The target is a DUF3846 domain-containing protein from Eubacteriales.

Target sequence: MEKTIKVLMVEPMKEPYPSEVENTLEGLQSAVGGYIETVYLEDCAVLVCNEEGKLLGLPGNRSLGNDIITGTFFVAGSNDDGDFVSLTEDKIRQYSDRFQKPEAFTQEQVEDASAIFSLNFYE

Starting minibinder sequence: NRMEELRMEYHLAKQQLKVVVQRLENEIAKQGADKALIKKYKARAIELQDEMKSLAAQVQALLNQ

Co-folded model of the target and the binder:
């Protein structure tokens, strides 16, 4: 188990940057500023964000599918056991390109977006 | 306290929403899906989303005091 992991950090209104996060619950929570939620990206990579971002009114950061991720998030590697691991250089480059352009969202856009349920998807 | 009550209610509603959406998706995928049940699950999902938005607004109001 890696004690620190290399991640791609993505802050609202900023370009992404490589960073290191302590691979402990406290380190992961500190990086996003609260309780963590993991979002599947692919078998080898996950997005880690603040579980309560919408509840707390954190600013919209990037769109992801039908959802808007709020607050600071990071992308970490994931192994077959579900452990967080360091991203490879290829994945850092890949997700840096994907999240390169900061997005701006109104509060209404953030409130109306959902990873769980989007009325537009089920209409 | 009021903040913790609201936070707990938010997370309960979120858990209920995940269950209702899973039921909705399961019914949509069935051969011979029950359209009335789909409509019921959609309506319930909307109610839970609205509850979560209301709870979030209340939490944010307390944080801004």
């Amino acid at each position: 188990m890696e004690k620190t992991i290399k991640v791609l950090m993505v802050e609202p209104m900023k370009e992404p940057y490589p960073s290191e996060v302590e691979n402990t619950l406290e380190g992961l929570q500190s990086a996003v500023g609260g309780y963590i939620e993991t979002v599947y990206l692919e078998d080898c990579a996950v997005l880690v964000c603040n579980e309560e971002g919408k509840l707390l009114g954190l600013p919209g950061n990037r769109s992801l599918g039908n959802d808007i991720i709020t607050g600071t998030f990071f992308v970490a590697g994931s192994n077959d056991d579900g452990d967080f691991v360091s991203l490879t250089e290829d994945k850092i480059r890949q997700y840096s390109d994907r999240f390169q352009k900061p997005e701006a969202f109104t509060q209404e856009q953030v409130e109306d977006a959902s990873a769980i349920f989007s009325l537009n998807f089920y209409e | 306290n009021r903040m913790e009550e609201l936070r707990m209610e938010y997370h309960l509603a979120k858990q209920q929403l995940k269950v209702v959406v899973q039921r909705l998706e399961n019914e949509i995928a069935k051969q011979g899906a029950d359209k009335a049940l789909i409509k019921k699950y959609k309506a319930r999902a909307i109610e839970l989303q609205d509850e979560m938005k209301s709870l979030a607004a209340q939490v944010q109001a307390l944080l801004n005091q």

All structures and binding outcomes here are computed predictions, not measurements.

What does R7I+K18L do to the starting design? Both positions lie in the binder's first helix, where R7 forms a salt bridge with target E52 and rests against target L55, and K18 touches target I116.

Prediction: The variant comes out behind, with no reliable placement on the target. Isoleucine cannot pair with E52, which is a plausible cause, although either substitution could be responsible.

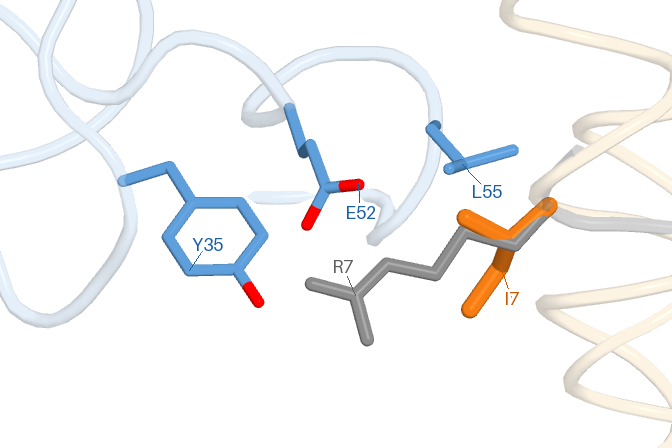
R7I is overlaid on the earlier design's pose, with the old side chain in gray, the new one in orange and target Y35, E52 and L55 in blue. The close-ups each come from a single predicted structure, whose polar contacts are dashed; the text follows the consensus of the predictions, so the two can differ.

How does Y10S+Q49M fare? Y10, in helix 1, lies against target L55. Q49, in helix 2, contacts target F117 and hydrogen-bonds to its backbone.

Prediction: It ranks worse than the start, and its binding pose is uncertain. Serine may be too small to cover L55 as the tyrosine ring does, but its effect cannot be separated from that of Q49M.

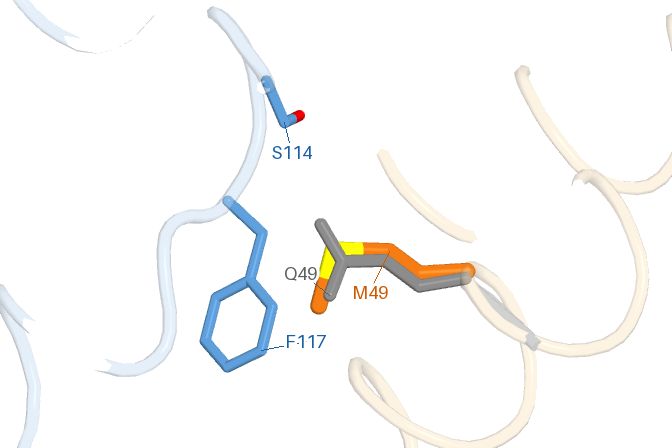
Q49M is superimposed on the earlier pose, beside target S114 and F117.

What happens with R7Y+K53Q? Each original residue forms a salt bridge, R7 with target E52 and K53, in helix 2, with target D112.

Prediction: The pair is predicted to be deleterious, and no dependable complex emerges. Tyrosine and glutamine can make hydrogen bonds, but neither supplies the positive charge that these acidic sites seem to favor.

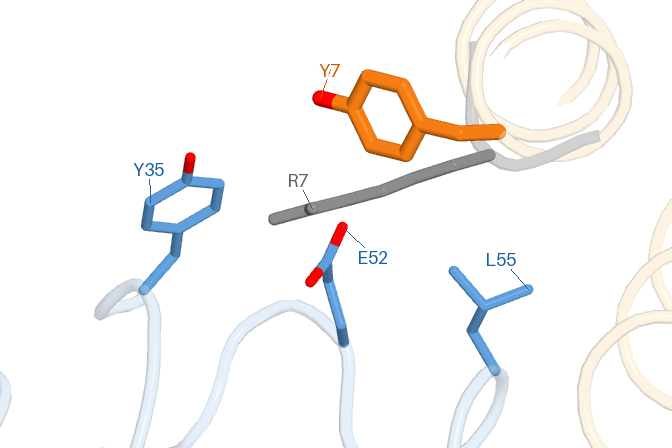
R7Y is laid over the earlier pose, with target Y35, E52 and L55.

What about V59E alone, at a helix 2 position that touches target L55?

Prediction: Predicted affinity decreases, and the binder cannot be placed with confidence. The likely reason is that a charged carboxylate is costly to pull out of water and set against a nonpolar leucine.

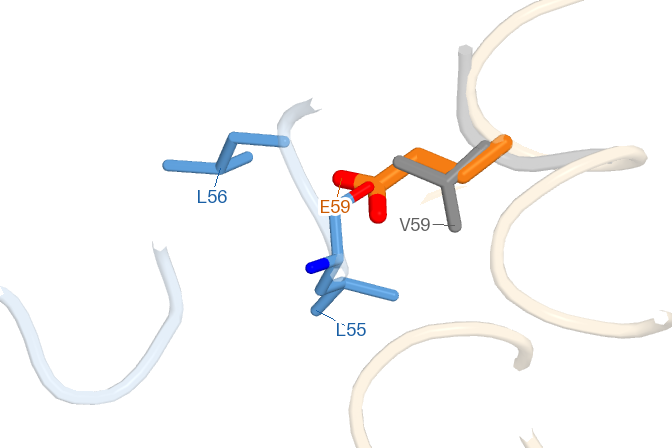
V59E appears on the earlier pose, near target L55 and L56.

Does L55V change anything? This is the binder's own L55, in helix 2, which only grazes the target's L55.

Prediction: The substitution is predicted to be neutral and is not kept. Valine makes the same glancing contact, suggesting that this position contributes little to the interface.

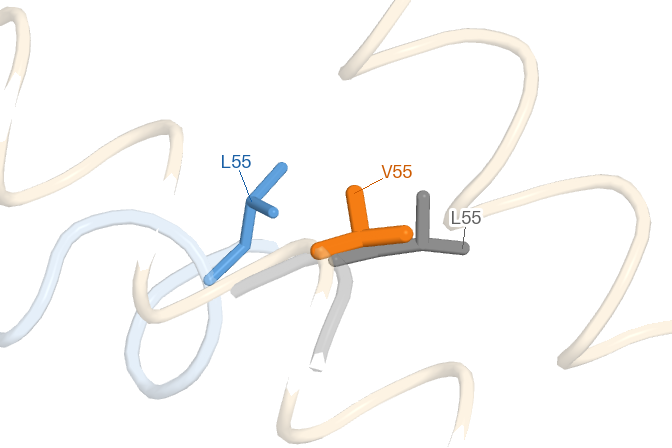
The binder's L55V substitution is shown with target L55.

And L24M+L55W? Binder L24, in helix 1, sits against target Y122, while binder L55 lies at the fringe of the interface.

Prediction: The variant ranks about level with the start, which remains the current lead. M24 reaches target F117 as well as Y122, and W55 still only brushes target L55. Elsewhere, binder K53 gains contact with target E111, while binder H11 loses target E51. These shifts may offset one another.

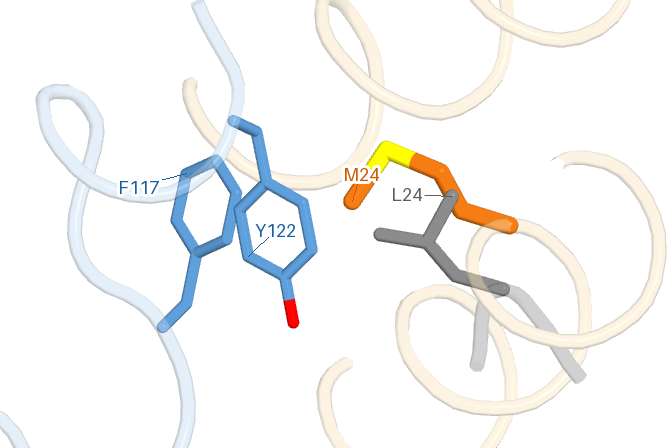
L24M is shown beside target F117 and Y122.

What follows from R7W+K53H, which places rings at the binder positions paired with target E52 and D112?

Prediction: The result is a predicted loss, without a well-defined pose. Tryptophan is uncharged and histidine mostly so at neutral pH. As with R7Y+K53Q, at least one of the lost salt bridges probably matters.

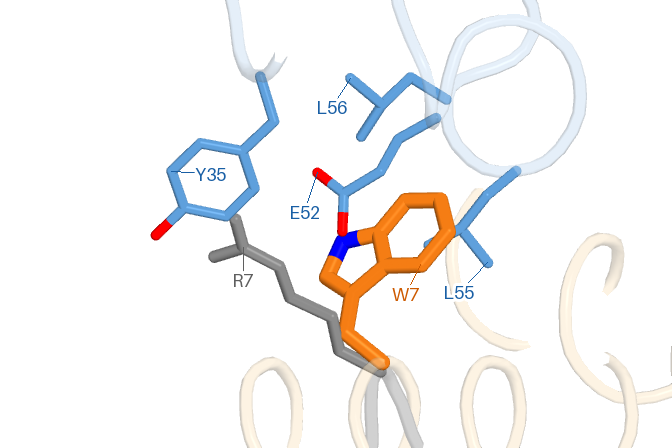
R7W is overlaid on the earlier pose, among target Y35, E52, L55 and L56.

What is the effect of N64R, at the end of helix 2, where the asparagine has no lasting contact with the target?

Prediction: This variant comes out ahead and becomes the current lead. R64 makes no lasting contact either, so the contacts do not explain the gain. Arginine's greater helix propensity or its added charge might contribute.

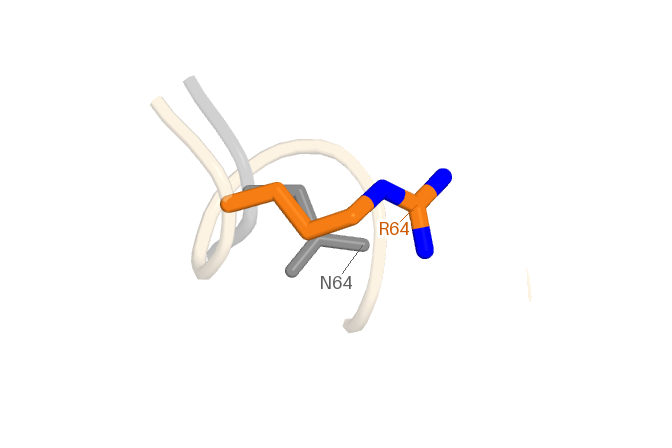
N64R is shown with no target residue near enough to draw.

How does I46R+A56S compare with that lead? In helix 2, I46 nestles against target F117 and L119, and A56 against target L55.

Prediction: It falls behind, and the modelled pose is unreliable. Both substitutions bring polar groups to hydrophobic contacts, so either could disturb the fit.

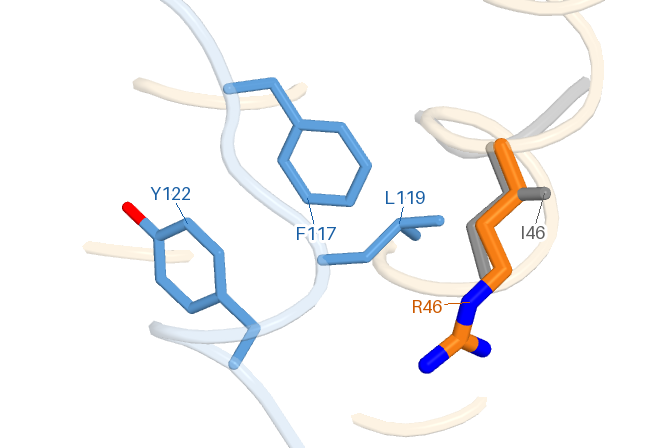
I46R is shown with target F117, L119 and Y122.

What does M3F+Q49N do? M3, near the start of helix 1, has no consistent partner on the target. Q49 touches target F117 and hydrogen-bonds to its backbone.

Prediction: Predicted affinity increases, and both substitutions join N64R in the current lead. F3 now meets target L56, while N49 stays against F117 without the hydrogen bond, which thus appears dispensable. The new contact between ring and leucine could explain the gain, but neither substitution is tested alone.

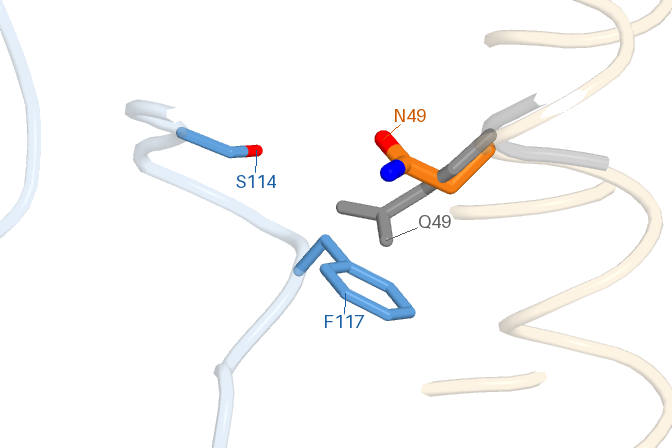
Q49N is pictured next to target S114 and F117.

What about Q60R? Late in helix 2, Q60 hydrogen-bonds to the backbone of target K54 and L55 and lies against target L56 and G57.

Prediction: The substitution is predicted to be deleterious. R60 keeps the K54 bond and the G57 contact and adds a salt bridge to target E111, but gives up the L55 bond and the L56 contact. Glutamine's close fit to this stretch seems worth more than the new charge pair.

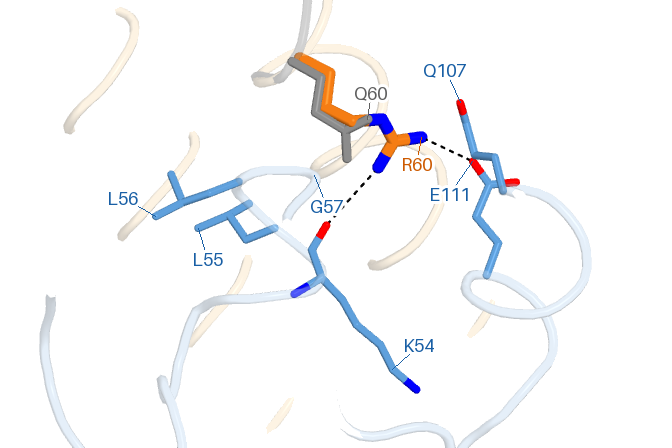
Q60R is shown with target K54, L55, L56, G57, Q107 and E111.

How does L12G fare, at a helix 1 position with no persistent target contact?

Prediction: It ranks better and is carried into the current lead. G12 has no persistent contact either, and glycine usually destabilizes helices, so the gain remains unexplained.

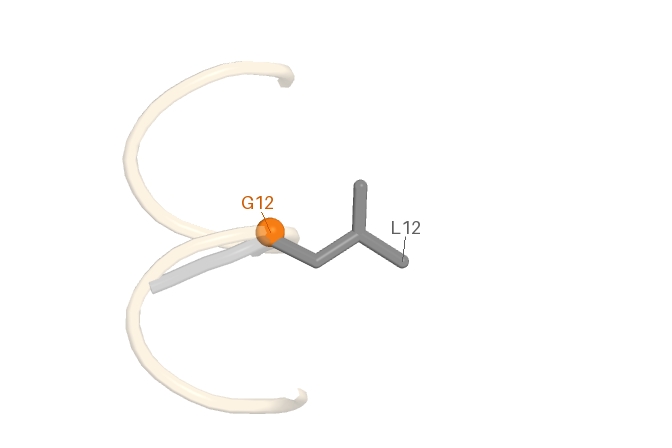
L12G is pictured with no target residue in drawing range.

What happens with K42W+K53Y, both in helix 2? In the current lead, K42 rests on target F121 and K53 pairs with target D112.

Prediction: The predicted loss is large, and no trustworthy pose remains. Removing the D112 salt bridge fits the earlier losses involving K53, though the bulk of W42 or the missing charge there may also count.

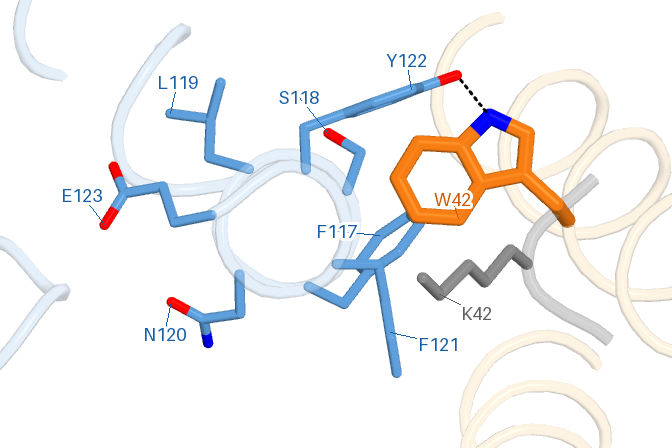
K42W is shown along the target segment from F117 to E123.

What comes of V21F+L24A? These residues sit about a turn apart in helix 1, with V21 touching target I116 and F121, and L24 also touching F121.

Prediction: The pair is predicted to be beneficial and enters the current lead. F21 spreads over target A115, I116 and L119, and A24 meets L119. The interface also rearranges: binder K14 gains a salt bridge to target E37 and a hydrogen bond to the backbone of target E51, and binder I28 meets target Y122. Binder K14 and K18 leave target I116, and binder K42 leaves target F121. Alanine may make room for the neighboring ring, but the credit belongs to the pair.

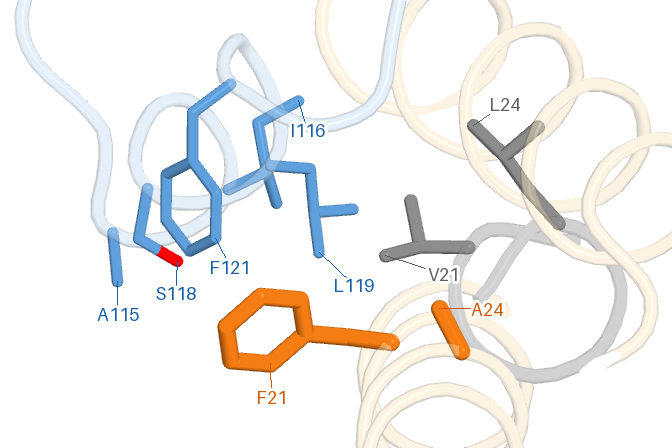
V21F+L24A is shown with target A115, I116, S118, L119 and F121.

Where does I28M+Q60I rank? I28, in helix 1, contacts target Y122, while Q60 bonds to the backbone of target K54 and L55 and touches L56 and G57.

Prediction: It ranks worse than the current lead. M28 contacts target L119 in place of Y122, and I60 retains only G57. An isoleucine side chain cannot form hydrogen bonds, so the result agrees with Q60R in suggesting that glutamine's backbone bonds matter, although I28M may share the blame.

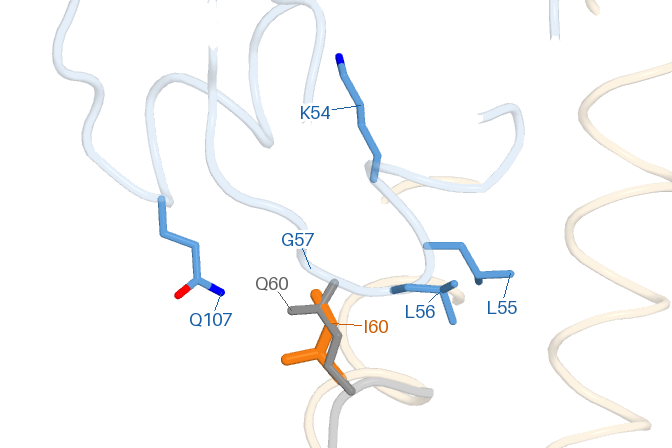
Q60I is drawn with target K54, L55, L56, G57 and Q107.

And K18W+I28L, both in helix 1? K18 now only skims target E37, and I28 leans on target Y122.

Prediction: This variant comes out behind. W18 finds no stable partner, and L28 just brushes target N120. In helix 2, I38 loses target Y122, and K42 loses its contact with target L119 and its hydrogen bond to N120. Isoleucine's shape may help seat the target's C-terminal end, but an effect of W18 cannot be excluded.

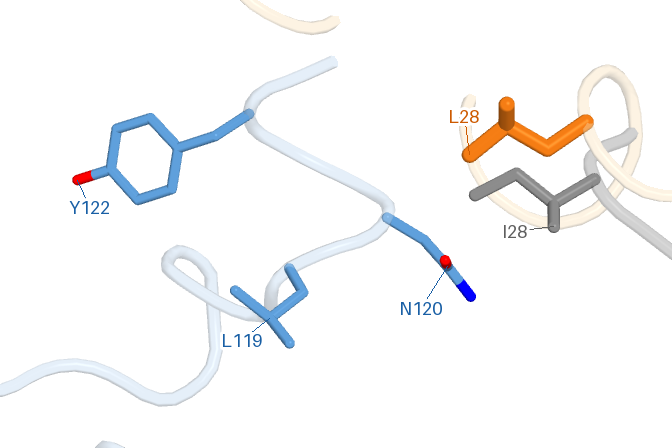
I28L is shown near target L119, N120 and Y122.

What does A24W do, at the helix 1 alanine that touches target L119?

Prediction: Predicted affinity decreases. W24 reaches both L119 and Y122 of the target, but binder F21 loses target A115, binder I38 loses Y122, and binder K42 no longer bonds to target N120. The large ring probably makes its own contact by crowding out those of its neighbors.

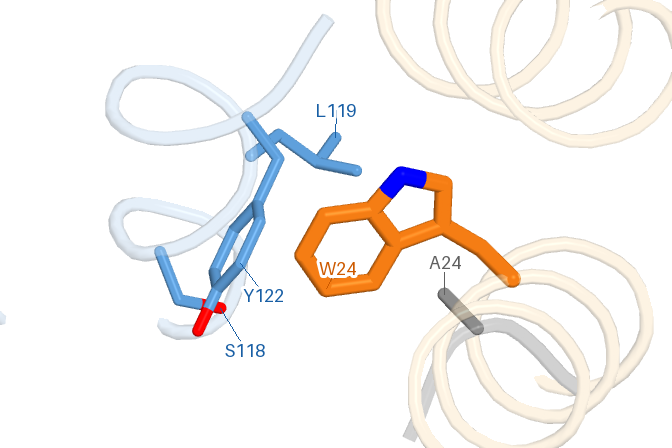
A24W is pictured with target S118, L119 and Y122.

How about K14R? In helix 1, K14 forms a salt bridge with target E37 and a hydrogen bond to the backbone of target E51.

Prediction: The swap brings a predicted loss. R14 keeps the salt bridge but not the backbone bond. Farther away, binder I28 loses target Y122, and binder K42 gains target F121 while losing its bond to N120. Lysine's compact ammonium group may serve E37 and E51 together more easily than arginine's broad, flat head.

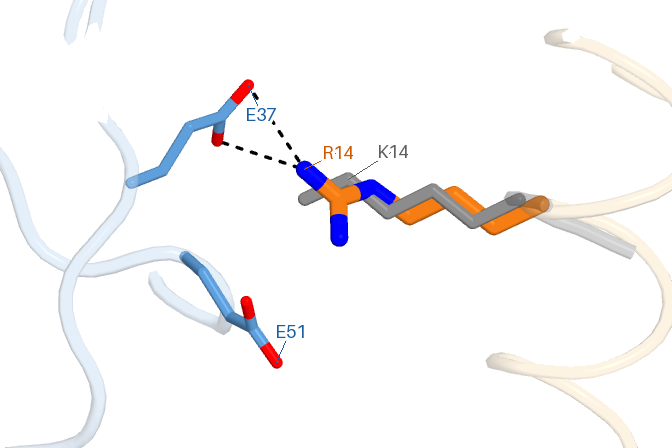
K14R is shown with target E37 and E51.

What is the effect of I38W, early in helix 2, where the isoleucine lies against target Y122?

Prediction: Predicted affinity is about unchanged, and the current lead stays as it is. W38 keeps the Y122 contact, while binder K42 loses a salt bridge to target E123. The site appears to have room for a larger side chain without rewarding it.

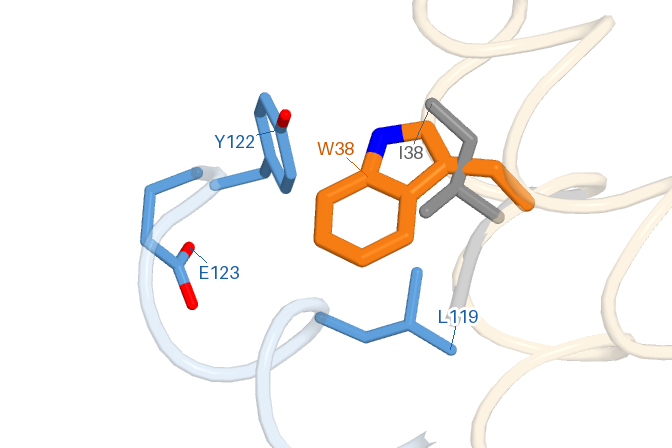
I38W is drawn beside target L119, Y122 and E123.

Which design comes out best overall? It carries M3F+L12G+V21F+L24A+Q49N+N64R, ranks far better than the start and has a confidently predicted interface.

Final sequence: NRFEELRMEYHGAKQQLKVVFQRAENEIAKQGADKALIKKYKARAIELNDEMKSLAAQVQALLRQ

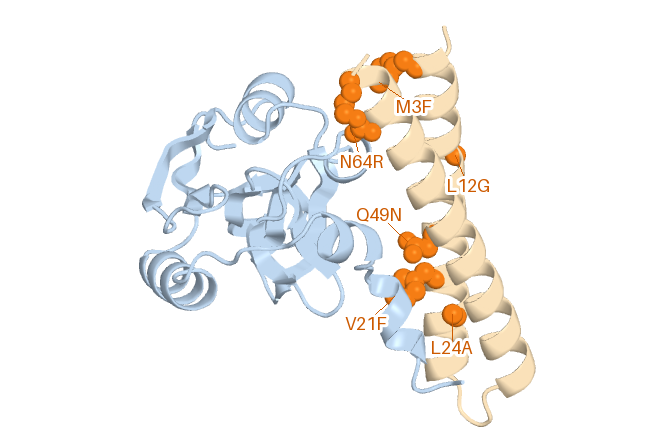
The whole final complex is shown with the target in pale blue, the binder in pale orange and the side chains that differ from the start as orange spheres.

What does this target want from a binder? The predictions favor nonpolar cover for two patches. Around target L55 and L56, this comes from binder F3, Y10, A56 and V59. Along target A115 to Y122, it comes from binder L17, F21, A24, I28, I38 and A45, with a large ring at position 21 beside a small residue at 24, and N49 also touching target I116.

They also favor well-fitted polar side chains. Binder R7, K14, K42 and K53 offer positive charge to target E52, E37, E123 and D112, respectively. Binder H11 hydrogen-bonds to target E52, and K42 to target N120. Lysine at 14 and glutamine at 60 bond to the target backbone, and each ranks better than arginine in its place.

The predictions argue against an acidic residue at binder position 59 and against tryptophan at 24 beside F21. On the evidence of paired substitutions only, they also discourage removing the charges at 7, 42 and 53, replacing I28, or putting serine at 10 or 56 or arginine at 46. An added contact appears to be a poor trade when it displaces backbone hydrogen bonds or the packing of neighboring residues.